Mutational analysis of a minibinder against a BrnT family toxin

The target was a bacterial BrnT family toxin with the sequence: MCVGQVVFEWNNEKNAKNKKKHGVDFEEAITIFFNMPLRVVFDPDHSEKEDRYIAIGISIKSRTLVVVHCESEDGKLVRIISARKATKNEAKILLGE

The starting design was an 87-residue minibinder with the sequence: RRRAPLLFLRIAKINAERAKTVEEARFVMESAIETLRFQAKNMPPEARRVAAEFLRTEEFTRFFSEMAKKYGPEFLDFWRRLKSLLQ

This is the structural model for those sequences.
Amino acid sequence: MCVGQVVFEWNNEKNAKNKKKHGVDFEEAITIFFNMPLRVVFDPDHSEKEDRYIAIGISIKSRTLVVVHCESEDGKLVRIISARKATKNEAKILLGE
Amino acid sequence: RRRAPLLFLRIAKINAERAKTVEEARFVMESAIETLRFQAKNMPPEARRVAAEFLRTEEFTRFFSEMAKKYGPEFLDFWRRLKSLLQ
């Protein structure tokens, strides 16, 4: 799925599992990248082949989500790994607290 | 080598380009600065250098020039502030 010059991709089976497990599909998850505020942190607990990031933001459904993703070297290709609702404490990170 | 988290800079550019008012564009830029400030706390020097080079590409140079032309010179200040966070 393309938004501007950024392409979002995911495994369809993982999307279905994520929706069943967490109540969040990846179509909703990518909307956090286009709403403000948005926070992104590096996830140090991943392999050398794949730099994972954790994004926290507000979805088009007005939910605060935590989205795990990988980025290409130039940031134009994004693979969604998982998504869920943020906890109350995680939502505070979004506000700078 | 760890890569810089460049997606949010591209997203900020897209959101600012889509803005309907200077107030929306300003909000996008302030949010991008806050995100980078948070990110920079944990960036190794190599990732900082890559991010700084990214902000100086023709793409971003043109973007900030056009935003300043459209909305005023404060957008050149946003560019300077982003770059300064990566020093």
């Amino acid at each position: 799925m393309c938004v501007g010059q950024v392409v979002f991709e995911w495994n369809n089976e993982k999307n279905a599992k994520n929706k069943k497990k967490h109540g969040v599909d990846f179509e909703e998850a990518i909307t956090i990248f286009f709403n403000m505020p948005l926070r992104v942190v590096f996830d140090p607990d991943h392999s050398e082949k794949e730099d994972r990031y954790i994004a926290i933001g507000i979805s088009i459904k007005s939910r605060t989500l935590v989205v795990v993703h990988c980025e290409s070297e130039d940031g134009k290709l994004v693979r969604i790994i998982s998504a869920r609702k943020a906890t109350k404490n995680e939502a505070k990170i979004l506000l700078g607290e | 080598r760890r890569r810089a988290p460049l997606l949010f800079l591209r997203i900020a550019k897209i959101n600012a380009e889509r803005a309907k008012t200077v107030e929306e564009a300003r909000f996008v830029m302030e949010s991008a600065i806050e995100t980078l400030r948070f990110q920079a706390k944990n960036m190794p020097p190599e990732a900082r250098r890559v991010a700084a080079e990214f902000l100086r590409t023709e793409e971003f140079t043109r973007f900030f020039s056009e935003m300043a032309k459209k909305y005023g010179p404060e957008f050149l200040d946003f560019w300077r502030r982003l770059k300064s966070l990566l020093q």

All structures and changes in binding described here were computed, and none was tested by experiment.

The first variant combined R10->S and I14->A in helix 1 of the binder, and computed binding went down. R10 had rested against target V6, G75 and K76 and hydrogen-bonded to the backbone of target D74, whereas I14 had only grazed the target. The variant could not be placed reliably. Loss of the arginine's contacts was a plausible cause, but the two mutations could not be judged separately, and neither was kept.

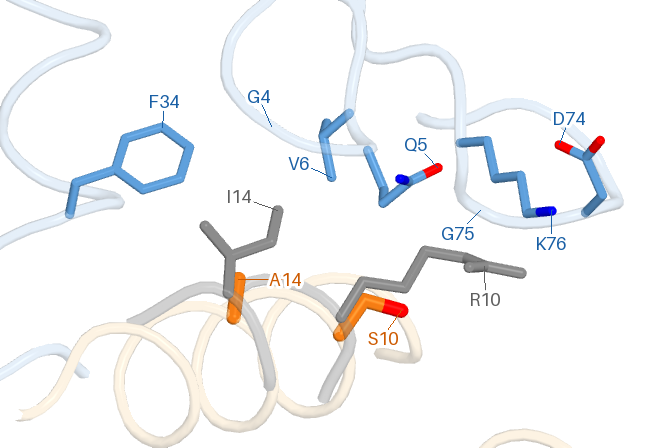
R10->S and I14->A near target G4, Q5, V6, F34, D74, G75 and K76, with old side chains in gray, new ones in orange and target residues in blue. Here and below, any dashes link polar atoms that lie close in one sampled model; only those that persist from model to model count as bonds in the text.

The mutation V28->F, in helix 2, left predicted binding essentially unchanged. The valine had made marginal contact with target M36, and the phenylalanine made equally marginal contact with target F34. Although binder I14 gained packing against target V3, the larger ring apparently found little surface to cover. The parent sequence retained V28.

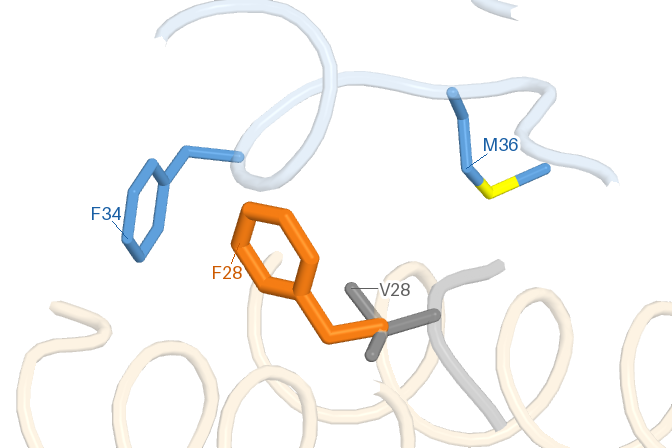
V28->F with target F34 and M36.

With E34->Q, also in helix 2, the predicted effect was roughly neutral. The glutamate had lain just within reach of target R39, and the modeled placement of the variant was uncertain. The result suggested that this pair of opposite charges contributed little, and the mutation was not adopted.

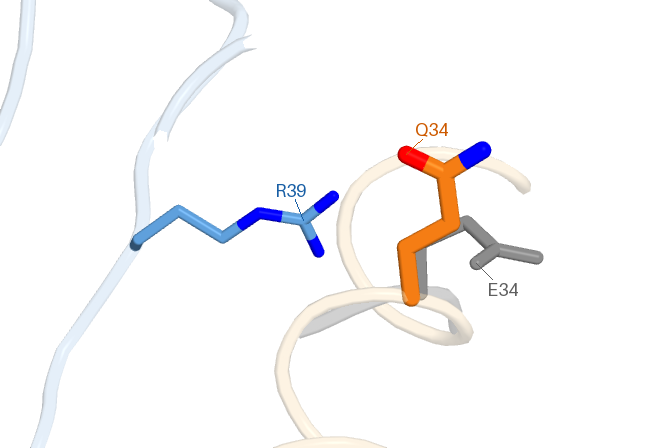
E34->Q beside target R39.

In the binder's N-terminal loop, R2->P made no appreciable difference to computed binding. R2 had formed a salt bridge with target D51, an interaction that proline cannot make. No dependable model of the new complex emerged, so the contacts did not explain why the change was tolerated. R2 stayed in the parent sequence.

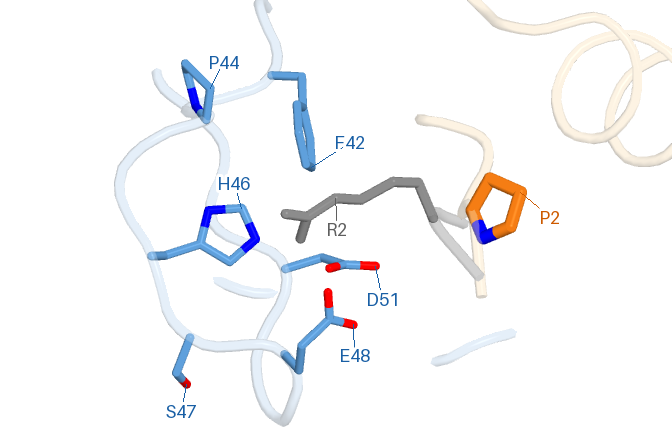
R2->P, with the variant superimposed on the earlier design's pose, near target F42, P44, H46, S47, E48 and D51.

The helix 3 mutation F54->M reduced predicted binding. F54 had only brushed target D74, and the variant's position on the target was poorly defined. So faint a contact hardly accounted for the result; the aromatic ring may instead have supported the binder's own fold. The phenylalanine was retained.

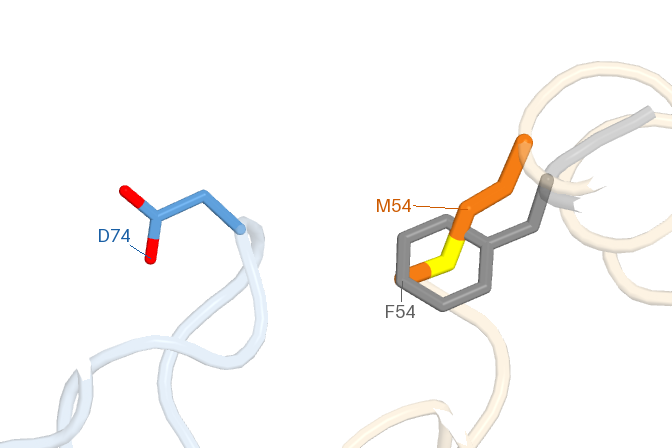
F54->M with target D74.

When L7->S was introduced into helix 1, computed binding went up. The leucine had packed against target V6, F33, E71 and V78, while its backbone hydrogen-bonded to E71. Serine preserved the backbone bond, added a side-chain hydrogen bond to E71, and fitted against target E71 and G75. A small hydroxyl group probably suited the neighboring carboxylate well enough to outweigh the lost hydrophobic contacts. This variant became the parent sequence.

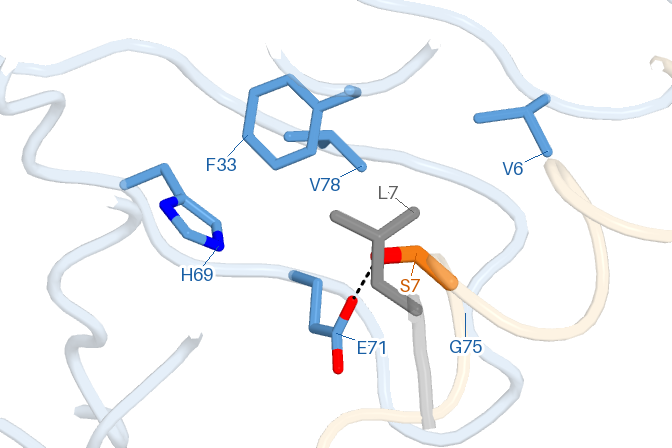
L7->S among target V6, F33, H69, E71, G75 and V78.

The predicted effect of R3->D, in the N-terminal loop, was negative. R3 had used its backbone to hydrogen-bond to target D51 and Y53. Aspartate could in principle do the same, but it would bring a negative charge close to D51. Repulsion was therefore a reasonable inference, although the variant gave no trustworthy pose in which to check it. The mutation was discarded.

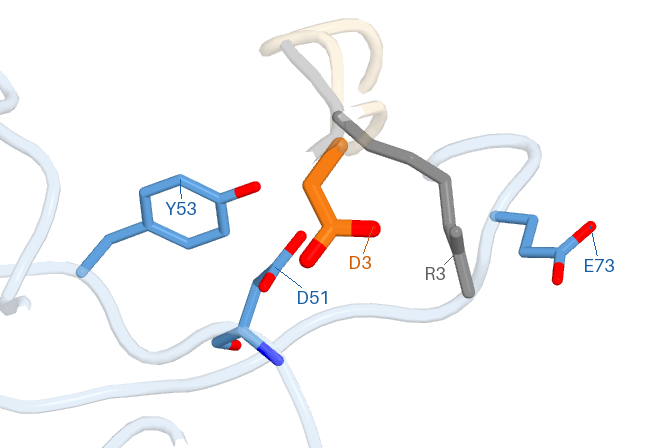
R3->D, with the variant overlaid on the earlier design's pose, near target D51, Y53 and E73.

In helix 2, Q39->L greatly improved predicted binding. The glutamine had packed only against target V40, whereas leucine reached V40, V41 and Y53, and binder N42 also came to rest on target F42. The two valines and the tyrosine ring offered a largely nonpolar surface, which probably favored a branched hydrocarbon over a polar amide. L39 joined S7 in the parent sequence.

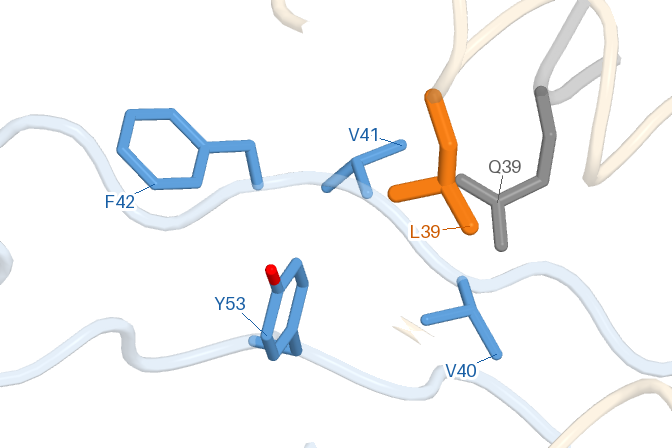
Q39->L with target V40, V41, F42 and Y53.

The next variant paired R10->A in helix 1 with E59->F in helix 4, and computed binding fell sharply. R10 had lain against target V6 and K76 and bonded to the backbone of target D74, while E59 had scarcely reached target Q5. The new complex was too uncertain to interpret. Both variants that shortened R10 had fared worse, suggesting that its contacts outweighed the nearby like charge of K76, but each carried a second mutation that could have been responsible. Neither change was kept.

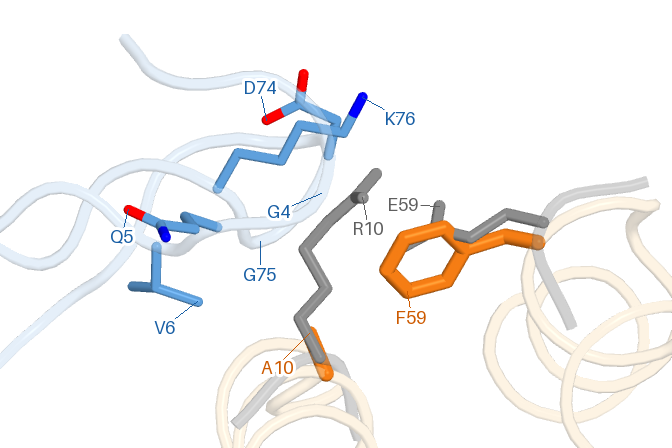
R10->A and E59->F near target G4, Q5, V6, D74, G75 and K76.

Predicted binding was reduced by R2->I. In the parent, this loop arginine packed against target F42 and D51 and formed a salt bridge with D51. Isoleucine made no persistent contact with the target, and new packing between binder M43 and target F42 apparently did not compensate. The lost contacts may have mattered, although the neutral result for proline in an earlier background showed that arginine was not always required. R2 was retained.

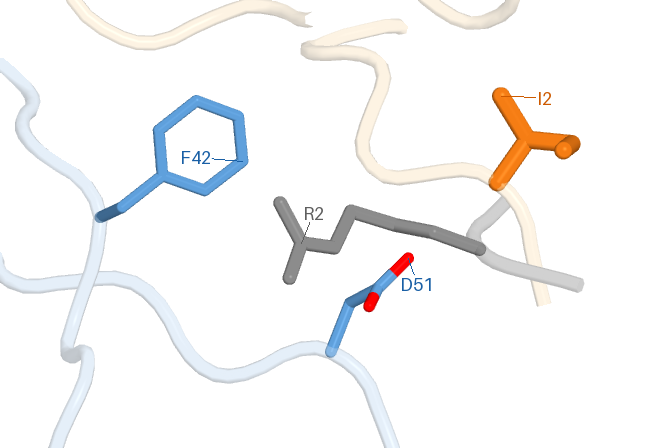
R2->I near target F42 and D51.

The mutation M29->L, in helix 2, had a positive predicted effect. Neither methionine nor leucine made lasting contact with the target, so the interface offered no direct explanation. Leucine may have stabilized the helix or its packing within the binder. The mutation was carried forward with S7 and L39.

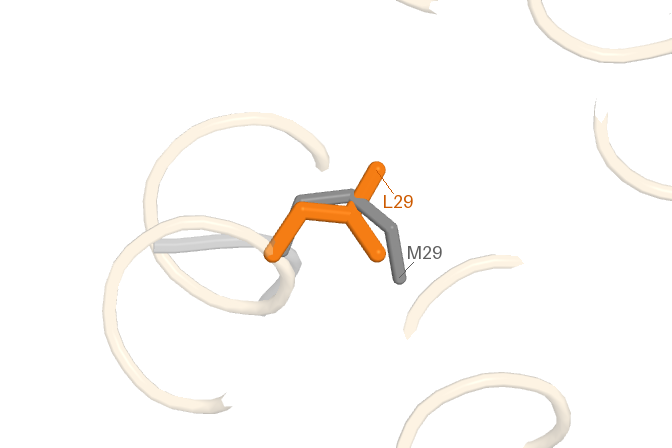
M29->L, with no target residue near enough to be shown.

Computed binding went down with N42->R, farther along helix 2. N42 had no consistent target contact in this parent. The arginine packed against target F42, as did binder M43, but binder L39 lost its contact with target Y53. The new interactions may thus have come at the expense of more valuable hydrophobic packing, and the parent sequence was left as it was.

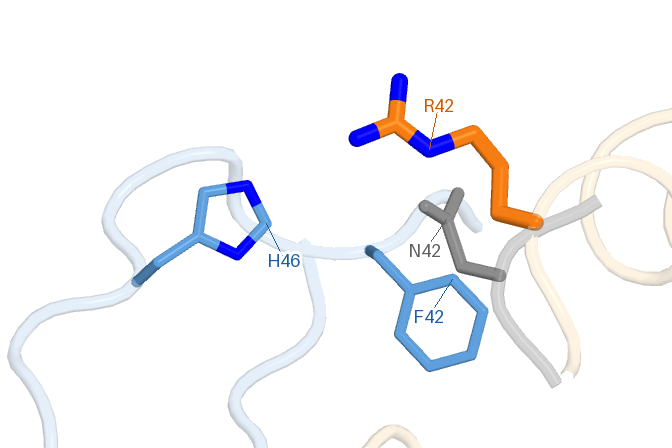
N42->R with target F42 and H46.

The charge reversal R2->E also lowered predicted binding. Arginine had packed against target F42 and D51, paired with the charge of D51, and hydrogen-bonded to the backbone of target S47. Glutamate held no stable contact, and the backbone bond from binder R3 to target D51 disappeared as well. As with R3->D, an acidic side chain probably made the loop a poorer partner for D51. The mutation was set aside.

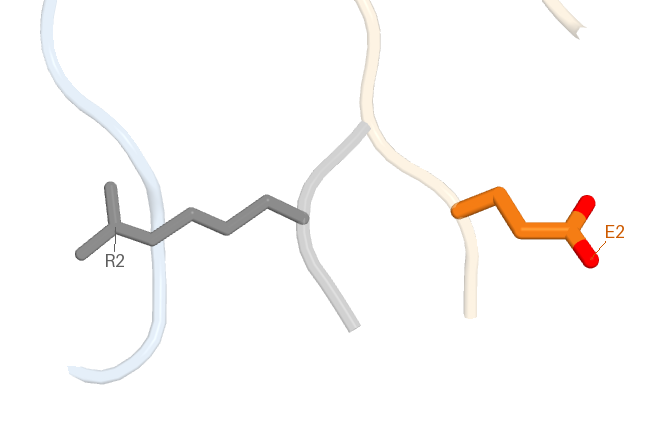
R2->E, with the old binder superimposed on the new pose and no target residue close enough to be drawn.

For L6->F in helix 1, the predicted effect was negative. Leucine and phenylalanine both made a backbone hydrogen bond to target E71 and packed against target D74, and the variant gained a contact between binder T35 and target R39. These contacts did not explain the decline, although the bulkier ring may have fitted less comfortably. L6 was kept.

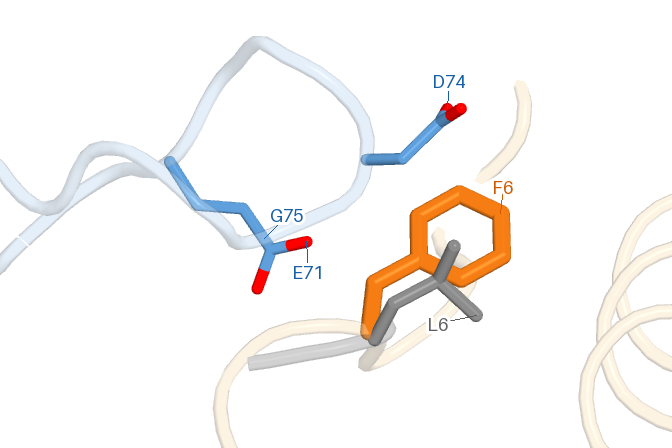
L6->F beside target E71, D74 and G75.

Two mutations in helix 2, S31->N and T35->N, together raised computed binding by a large margin. In the parent, S31 had hydrogen-bonded to the backbone of target L38, while T35 had bonded to the backbone of target V40 and packed against that residue. N31 kept the bond to L38 and added packing against target M36. N35 bonded to the backbones of both L38 and V40 and lay against target R39. Binder N15 also gained contact with M36.

An asparagine amide can donate and accept hydrogen bonds through separate atoms, which probably suited the exposed backbone where this target loop ran into a strand. Neither mutation was tested alone, so the gain belonged to the pair, and both entered the parent sequence.

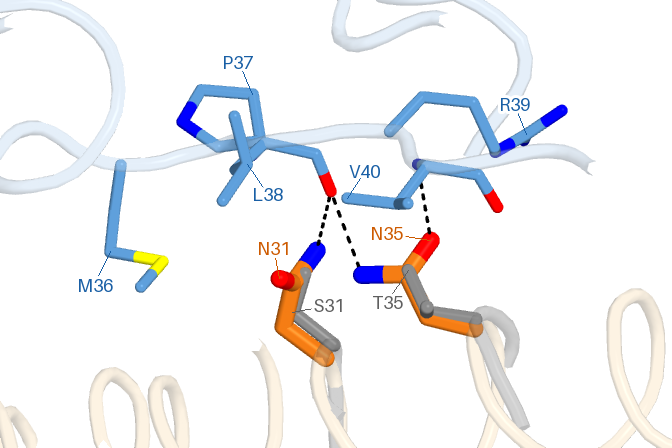
S31->N and T35->N along target M36, P37, L38, R39 and V40.

With L6->R, predicted binding was greatly reduced. Arginine preserved the leucine's backbone bond to target E71 and its packing against target D74, and added a hydrogen bond to the backbone of target E73. Farther along helix 1, however, binder I14 lost its packing against target F34. As with phenylalanine, a larger side chain may have been hard to accommodate, in this case disturbing how the helix sat. The mutation was rejected.

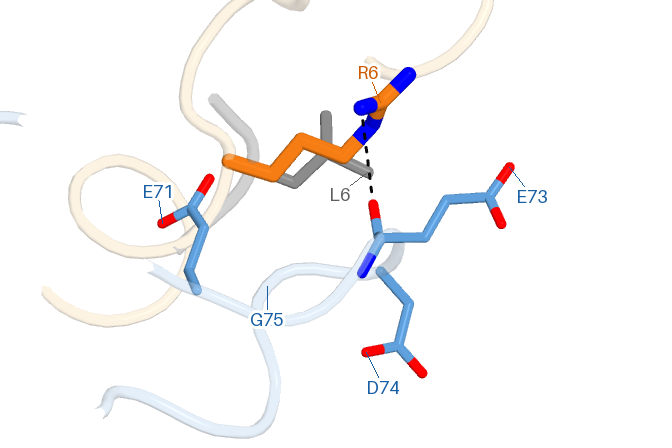
L6->R with target E71, E73, D74 and G75.

The best design overall carried L7->S, M29->L, S31->N, T35->N and Q39->L. Its predicted binding was far better than that of the starting design, and its interface was modeled with confidence.

Its sequence was: RRRAPLSFLRIAKINAERAKTVEEARFVLENAIENLRFLAKNMPPEARRVAAEFLRTEEFTRFFSEMAKKYGPEFLDFWRRLKSLLQ

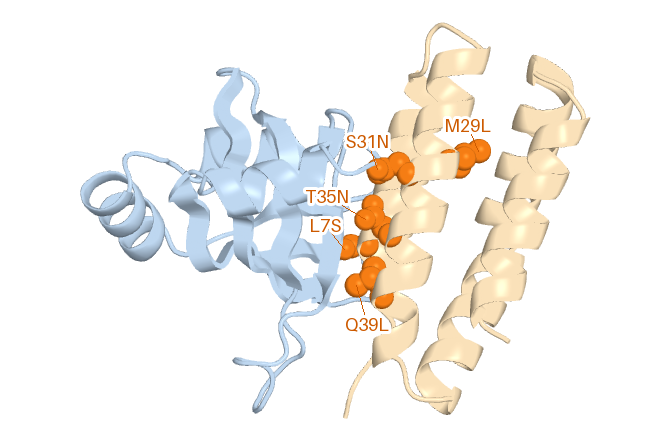
The whole final complex, with the target in pale blue, the binder in pale orange and the side chains that differ from the start as orange spheres.

Taken together, the predictions favored a binder whose helix 2 met target residues M36 to F42 with both hydrogen bonds and nonpolar packing. The largest gains came from asparagines at binder positions 31 and 35, which engaged the backbone of target L38 and V40, and from leucine at position 39, which covered target V40, V41 and Y53. Leucine was also preferred at position 29, without lasting target contact.

In helix 1, the models favored a small hydrogen-bonding serine at position 7, facing target E71, and leucine over larger residues at position 6. Binder I11, I14 and N15 covered the hydrophobic surface around target F33 and F34, while R10 reached target V6 and the backbone of D74. The case for keeping R10 and I14 rested on contacts and paired mutations only. The predictions argued against acidic residues at binder positions 2 and 3 near target D51, and against isoleucine at position 2 or methionine in place of F54. They also disfavored arginine at positions 6 and 42, where a new contact came with the loss of hydrophobic packing elsewhere.